Researcher: The target is an Arm DNA-binding domain-containing protein from Gammaproteobacteria.

Target sequence: MALSDTKLRGLYGKPYSGPAEITEGDGLSVRITPAGTITFQYRYRWNGKPVRLTVGRYPSTSLKYARVIVGEMRALYM

Starting antibody Fv, numbered sequentially along each chain: VH: DVKLVESGGGLVKLGGSLKLSCAASGFTFSKFAMSWVRQTPEKRLELVATIYKDPSVTYHPDTMKGRFTISRDNAKNTLYLQMSSLKSEDTALYYCARNHPRIFFLMEYWGQGTTLTVSS VL: DVVMTQTPLSLPVSLGDPASISCRSSQSIPQIFGFTLLHWYLQKPGQSPKLLIYKLSTRYSGVPDKFSGSGSGTDFTLKISRVEAEDQGVYFCSQTSVETITFGGGTKLEIK

Predicted complex (target, then binder):
Amino acid sequence: MALSDTKLRGLYGKPYSGPAEITEGDGLSVRITPAGTITFQYRYRWNGKPVRLTVGRYPSTSLKYARVIVGEMRALYM
Amino acid sequence: DVKLVESGGGLVKLGGSLKLSCAASGFTFSKFAMSWVRQTPEKRLELVATIYKDPSVTYHPDTMKGRFTISRDNAKNTLYLQMSSLKSEDTALYYCARNHPRIFFLMEYWGQGTTLTVSS
Amino acid sequence: DVVMTQTPLSLPVSLGDPASISCRSSQSIPQIFGFTLLHWYLQKPGQSPKLLIYKLSTRYSGVPDKFSGSGSGTDFTLKISRVEAEDQGVYFCSQTSVETITFGGGTKLEIK
Repeated sequence: MALSDTKLRGLYGKPYSGPAEITEGDGLSVRITPAGTITFQYRYRWNGKPVRLTVGRYPSTSLKYARVIVGEMRALYM
Repeated sequence: DVKLVESGGGLVKLGGSLKLSCAASGFTFSKFAMSWVRQTPEKRLELVATIYKDPSVTYHPDTMKGRFTISRDNAKNTLYLQMSSLKSEDTALYYCARNHPRIFFLMEYWGQGTTLTVSS
Repeated sequence: DVVMTQTPLSLPVSLGDPASISCRSSQSIPQIFGFTLLHWYLQKPGQSPKLLIYKLSTRYSGVPDKFSGSGSGTDFTLKISRVEAEDQGVYFCSQTSVETITFGGGTKLEIK
């Protein structure tokens, strides 16, 4: 499922009952709390184990910034 | 040789503004992320801001947000730091640094620094 | 935020003796792609900081093999096998993540 600024703005700071995690692909995901707190994460596997790194928190961290960081992480790893 | 030369430091009153510059040479400026790092009188080092190859992609620590803005002019090989609402704790030696190409926030090369003094 | 604490703050050492500098993080430093992103800088008197060791134990280009880095979890060490006059200065550890960089408070190494 692709993320968008419009979607994140609509979710931020509002009661949330959907999935706790929404993935975009390429390892980028968001984690959303019931209070509407949104955290960007980079997910990958290392030695068969999942790894989850926090990239930043919406809105202080923008979706554009999060995509750039994950893209650079993938370039480093790949 | 990589060369980074900062300028624009000086004495500024509380609440004032100042713009720092860093002239870069000896590498392809547009292919590297760049940072400002400051050193306080107590010798502590703090990240001030980072700008990526895409100039619209920047990072400022929360303590710096709203007061300091990093920018770059790739045609002029120049990095900038616009500072406003200056406080006494902003007194420091400000370094221009070139980030490592593959390790986020690792400062590979540093300039000699330019001094900002904020007086009451 | 991760706080990096260095000890000692001041380290007087006799010429030719080994030196050891400690860096502790307030929380465990996660590995990124198998690397511990813990780094060391040296700031010689009157100079800007220079990268010395990165990724825990990798010496930067031109750094002599008398410098070695090690550690895990929250405890990290920089060792200098034989201190010479040109090794004097302030040593900083730092950690990097995908979010930011933080620095230790520094350790001043002096020949006594």

All structures, and all verdicts on whether binding rises, falls or holds, are computed rather than measured.

What happens with heavy-chain V57K + light-chain G34M?

Modeller: The pair is predicted to be very harmful. V57, in CDR-H2, rests against target K64, Y65 and V68, while G34, in CDR-L1, grazes target W46. The candidate has no reliable pose. Lysine beside K64 might be repelled, but either substitution could be responsible.

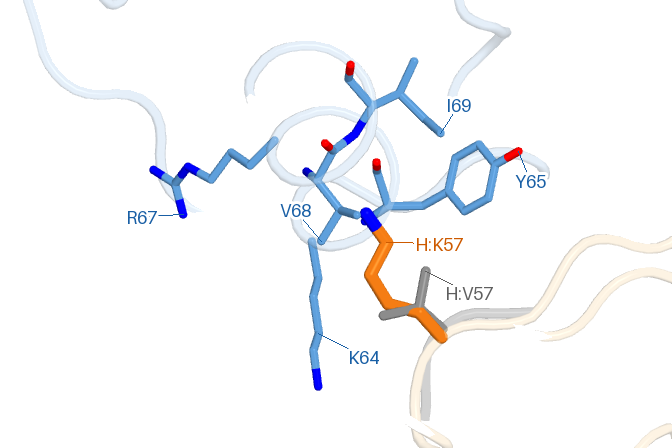
Heavy-chain V57K overlaid on the parent's pose near target K64, Y65 and V68, with the old side chain gray, the new orange and target residues blue. The close-ups each come from a single predicted structure, whose polar contacts are dashed; only those that persist from model to model count as bonds in the text.

Researcher: And heavy-chain F105Y + light-chain G34R?

Modeller: It is far inferior by the score. F105, in CDR-H3, only brushes target Y65, as G34 does W46, yet the binding mode becomes uncertain. Lightly touching positions may still lack room for larger, more polar groups.

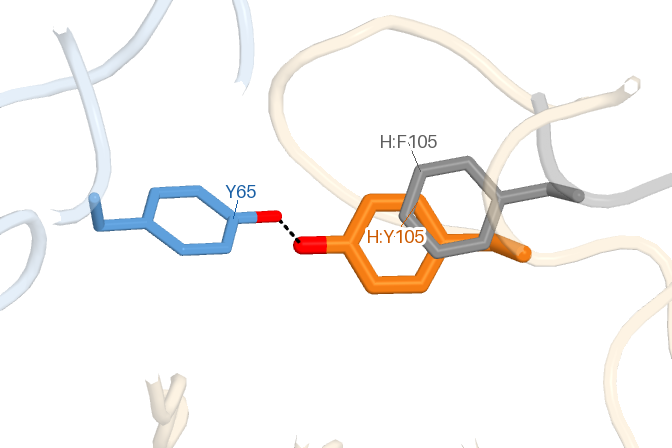
Heavy-chain F105Y beside target Y65.

Researcher: What about heavy-chain R102L alone, in CDR-H3?

Modeller: It is predicted to bind more weakly. Leucine settles against target L76, which arginine hardly reached. That looks like a good hydrophobic match, so the contacts don't explain the loss.

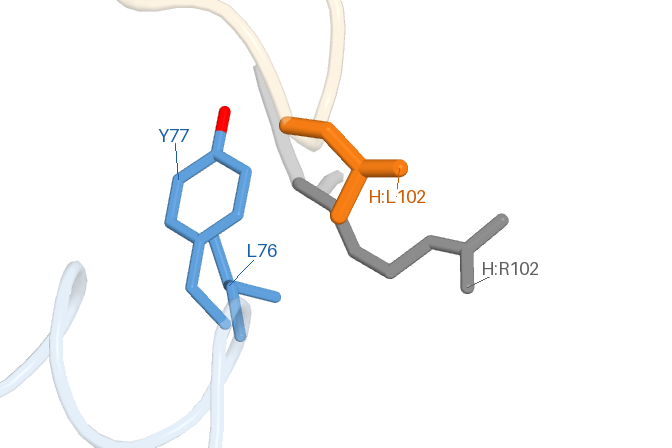
Heavy-chain R102L near target L76 and Y77.

Researcher: How does heavy-chain T58A + F104Y fare?

Modeller: It is less likely to bind, by the model, and its placement is uncertain. T58 only skims target Y65, but F104, in CDR-H3, covers target I69, E72 and M73. A hydroxyl may suit that largely nonpolar patch poorly, though its effect isn't isolated.

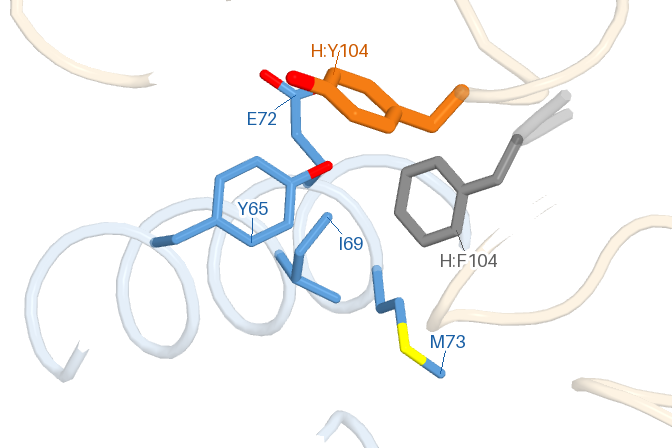
Heavy-chain F104Y among target Y65, I69, E72 and M73.

Researcher: What does light-chain I32V do in CDR-L1?

Modeller: The modelled interface improves, and this becomes the parent. Valine keeps isoleucine's contact with target L53. Light-chain E99 gains target G56, while heavy-chain D54 loses its salt bridge to target K64. Perhaps the smaller side chain lets the antibody sit differently.

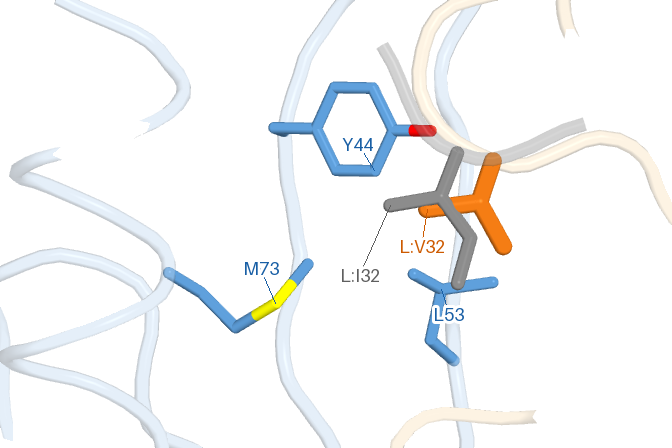
Light-chain I32V near target Y44, L53 and M73.

Researcher: Suppose that parent takes heavy-chain F104Y + light-chain V32P + F33Y.

Modeller: It is predicted to bind much more weakly. Y104 hydrogen-bonds to target E72 but leaves M73 and L76, and P32 trades target L53 for M73. Y33 stays in phenylalanine's pocket among target Y44, W46 and Y77, adding hydrogen bonds to Y42 and the M73 backbone. The new bonds may not repay the cost of burying hydroxyls and losing nonpolar contacts.

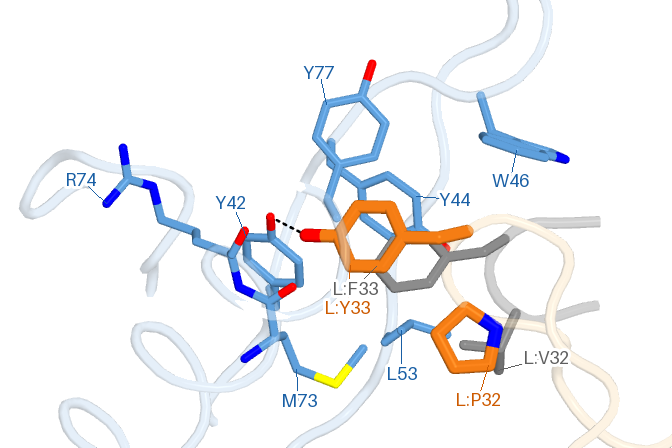
Light-chain F33Y + V32P near target Y42, Y44, W46, L53 and M73.

Researcher: What of heavy-chain S56R + R102N + light-chain F33T?

Modeller: The modelled interface deteriorates sharply, leaving no trustworthy pose. Threonine probably cannot fill F33's aromatic pocket. The candidate also puts arginine near target K64 and replaces R102, which in this parent lies against target L76, so the causes are entangled.

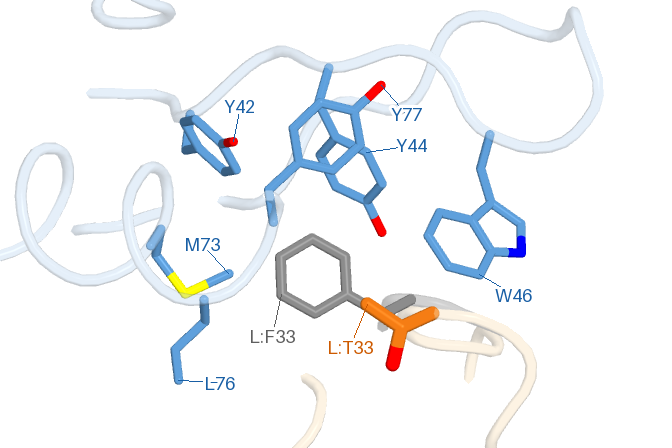
Light-chain F33T overlaid on the parent's pose among target Y42, Y44, W46 and Y77.

Researcher: And light-chain V32L + G34D + E99T?

Modeller: That is inferior by the score. L32 reaches beyond target L53 to Y42, Y44, M73 and L76, and D34 meets target W46. However, T99, in CDR-L3, keeps target V55 while losing G56 and glutamate's salt bridge to R57. That loss may outweigh the added packing, although contacts also shift elsewhere.

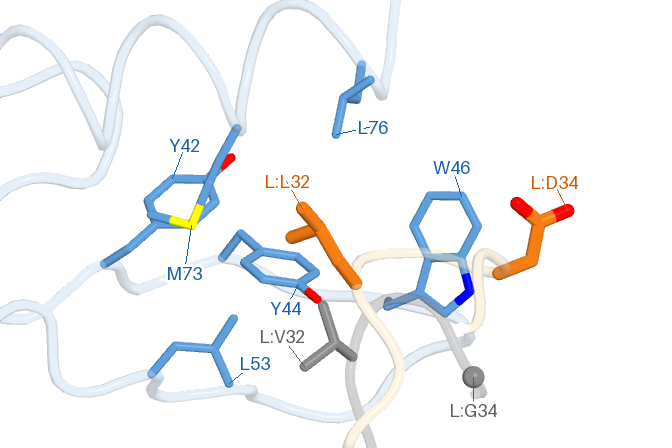
Light-chain V32L + G34D near target Y42, Y44, W46, L53, M73 and L76.

Researcher: What does heavy-chain S56Y do in CDR-H2?

Modeller: It is predicted to be very harmful. Serine just touches target K64, whereas tyrosine finds no stable partner. So little lost contact hardly explains the drop; my inference is that this spot needs a small residue.

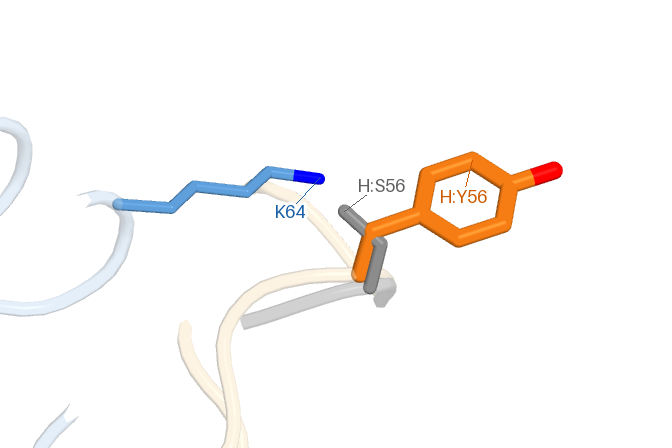
Heavy-chain S56Y beside target K64.

Researcher: How about light-chain V32I + E99D?

Modeller: It is far less likely to bind, by the model, and lacks a dependable pose. V32I merely restores the starting residue beside target L53, which points to E99D. Aspartate keeps the charge but may be too short to lie along target V55 and G56 and still pair with R57.

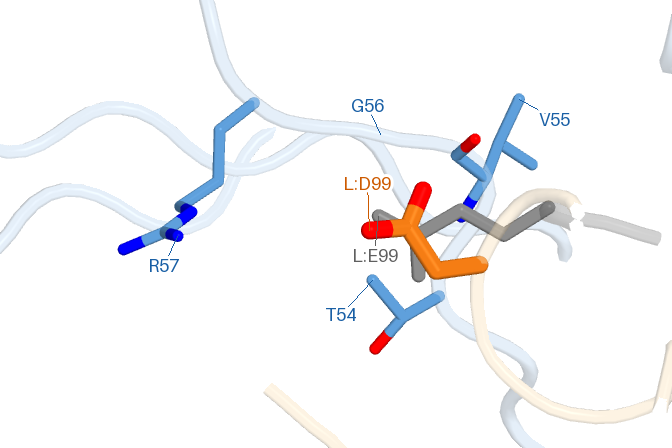
Light-chain E99D near target T54, V55, G56 and R57.

Researcher: And light-chain F33I + G34W + E99D?

Modeller: By the score it is greatly inferior, with no settled binding mode. It removes the ring from the target's aromatic pocket, adds bulk near W46 and shortens the partner of R57. Any of these could contribute.

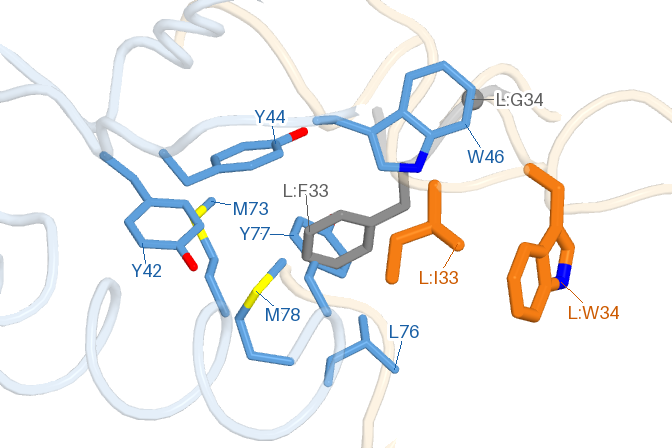
Light-chain F33I + G34W near target Y42, Y44, W46 and Y77.

Researcher: What comes of heavy-chain Y52K + R102F + light-chain V98Q?

Modeller: Predicted binding is much weaker, and the pose is unresolved. Y52, in CDR-H2, hydrogen-bonds to target Y65 and leans on I69; V98, in CDR-L3, touches target L53, V55 and M73. Charged or polar replacements plausibly mismatch these surfaces, though R102F, beside target L76, may also matter.

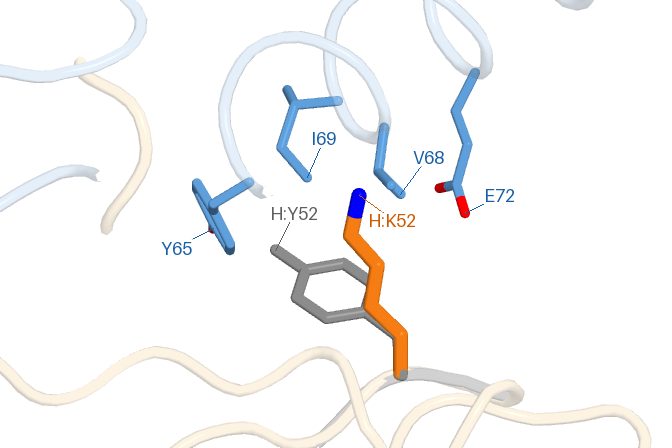
Heavy-chain Y52K overlaid on the parent's pose near target Y65, V68, I69 and E72.

Researcher: What about heavy-chain F104D + light-chain G34M?

Modeller: The modelled interface deteriorates badly, and no convincing pose emerges. Aspartate would replace a ring against target I69, M73 and L76 with a negative charge near E72. That seems unfavorable, but methionine near target W46 cannot be excluded as a cause.

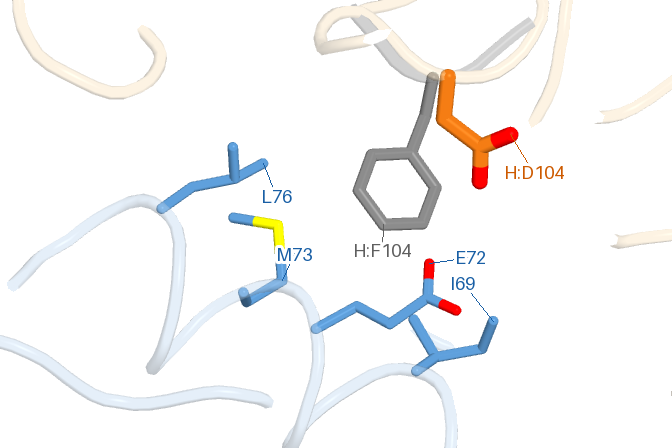
Heavy-chain F104D overlaid on the parent's pose near target I69, E72, M73 and L76.

Researcher: How does heavy-chain Y52F + light-chain F33H + V98P do?

Modeller: It is predicted to bind more tightly and becomes the parent. F52 gives up the hydrogen bond to target Y65 but lies against Y65, V68 and E72. H33 keeps the aromatic pocket and the backbone hydrogen bond to target Y44, adds a hydrogen bond to Y42, and cedes M73 and L76, which light-chain V32 now reaches. P98 swaps target L53 for I69, and its backbone hydrogen-bonds to Y65. Compact rings may fit these sites well, but the credit cannot be divided.

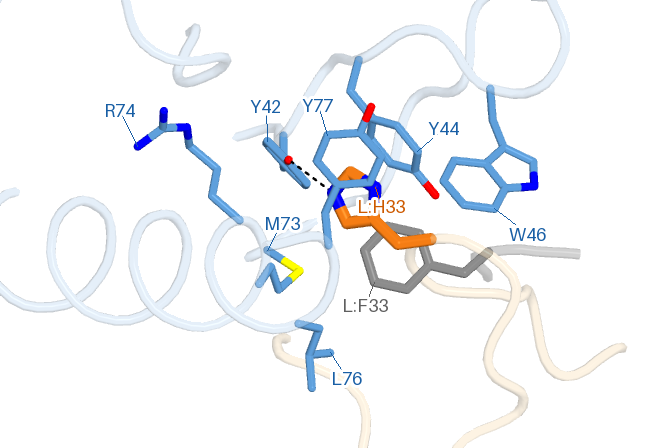
Light-chain F33H among target Y42, Y44, W46 and Y77.

Researcher: From there, heavy-chain D54L + light-chain L37Y?

Modeller: The combination is predicted to be severely harmful, with its placement in doubt. D54, in CDR-H2, is only loosely in touch with target K64, as is L37, in CDR-L1, with target L76. Losing an acid near lysine could matter, but such slight contacts explain little.

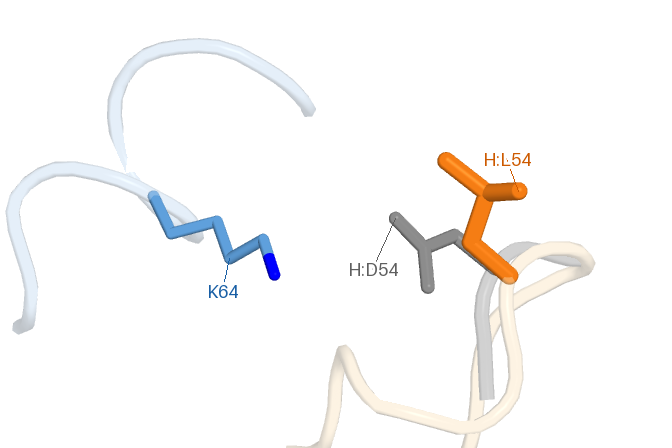
Heavy-chain D54L overlaid on the parent's pose beside target K64.

Researcher: And light-chain V32P + H33F?

Modeller: It is less likely to bind, by the model. P32 keeps target L53 but loses M73 and L76. F33 picks up target M73 and M78, yet loses the hydrogen bonds to Y42 and Y44. Proline may reshape the loop, so this doesn't establish that histidine alone beats phenylalanine.

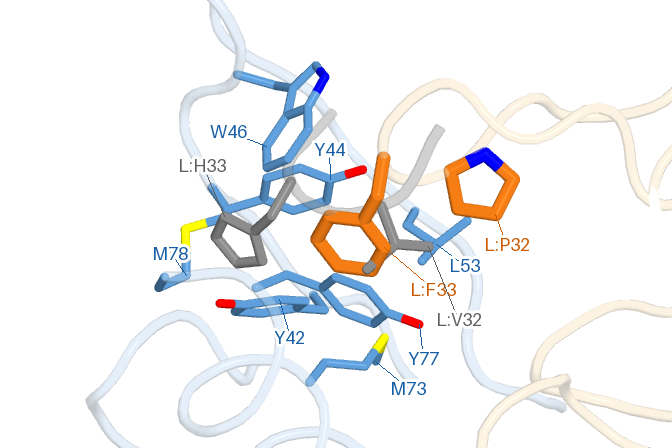
Light-chain H33F + V32P near target Y42, Y44, W46, L53, M73 and M78.

Researcher: What does light-chain F35H + L37F do in CDR-L1?

Modeller: It is superior by the score and becomes the parent. H35 preserves the contact with target L76, and F37 presses against that leucine, which L37 only grazed. Light-chain P98 gains target L53 as V32 leaves it, and heavy-chain F104 releases L76. Better enclosure of L76 may explain the gain, though neither substitution is isolated.

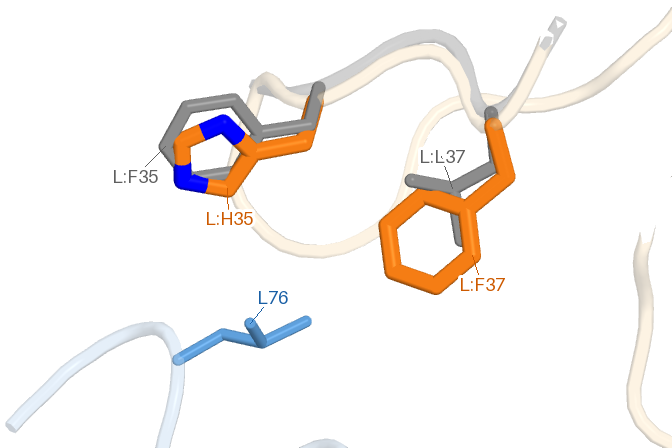
Light-chain F35H + L37F around target L76.

Researcher: Which design is best overall?

Modeller: That last candidate, carrying heavy-chain Y52F and light-chain I32V + F33H + F35H + L37F + V98P. It is far superior to the start by the score, with a confidently modelled interface.

Final sequence: VH: DVKLVESGGGLVKLGGSLKLSCAASGFTFSKFAMSWVRQTPEKRLELVATIFKDPSVTYHPDTMKGRFTISRDNAKNTLYLQMSSLKSEDTALYYCARNHPRIFFLMEYWGQGTTLTVSS VL: DVVMTQTPLSLPVSLGDPASISCRSSQSIPQVHGHTFLHWYLQKPGQSPKLLIYKLSTRYSGVPDKFSGSGSGTDFTLKISRVEAEDQGVYFCSQTSPETITFGGGTKLEIK

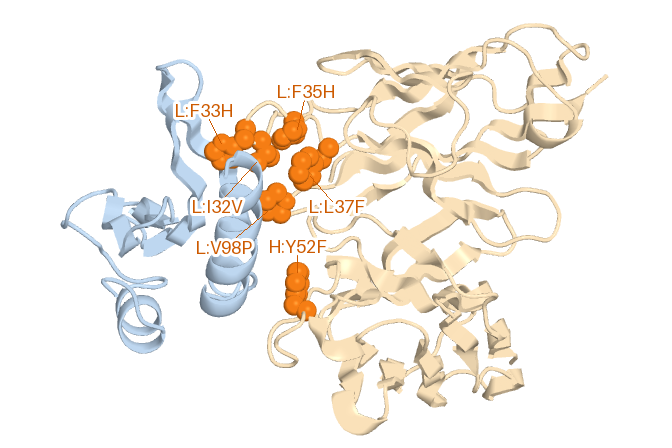
The final complex, with the target pale blue, the binder pale orange and side chains differing from the start as orange spheres.

Researcher: What does this target want from a binder?

Modeller: The predictions favor mostly nonpolar cover for the target helix bearing Y65, V68, I69, M73 and L76. Heavy-chain F52, Y59, F104 and F105 supply rings and V57 a small hydrophobe, while light-chain V32, H35 and F37 surround L76. The target's Y42, Y44, W46 and Y77 pocket favors a ring at light-chain 33, histidine in the best combination. On the neighboring strand, compact light-chain P98 meets target L53 and V55, and E99 has the length and charge for R57.

The clearest things to avoid are tyrosine at heavy-chain 56, leucine at heavy-chain 102 and aspartate at light-chain 99. On evidence from combinations only, the predictions also disfavor polar replacements for heavy-chain F104, added positive charge near target K64, proline at light-chain 32, nonaromatic residues at light-chain 33 and anything larger than glycine at light-chain 34.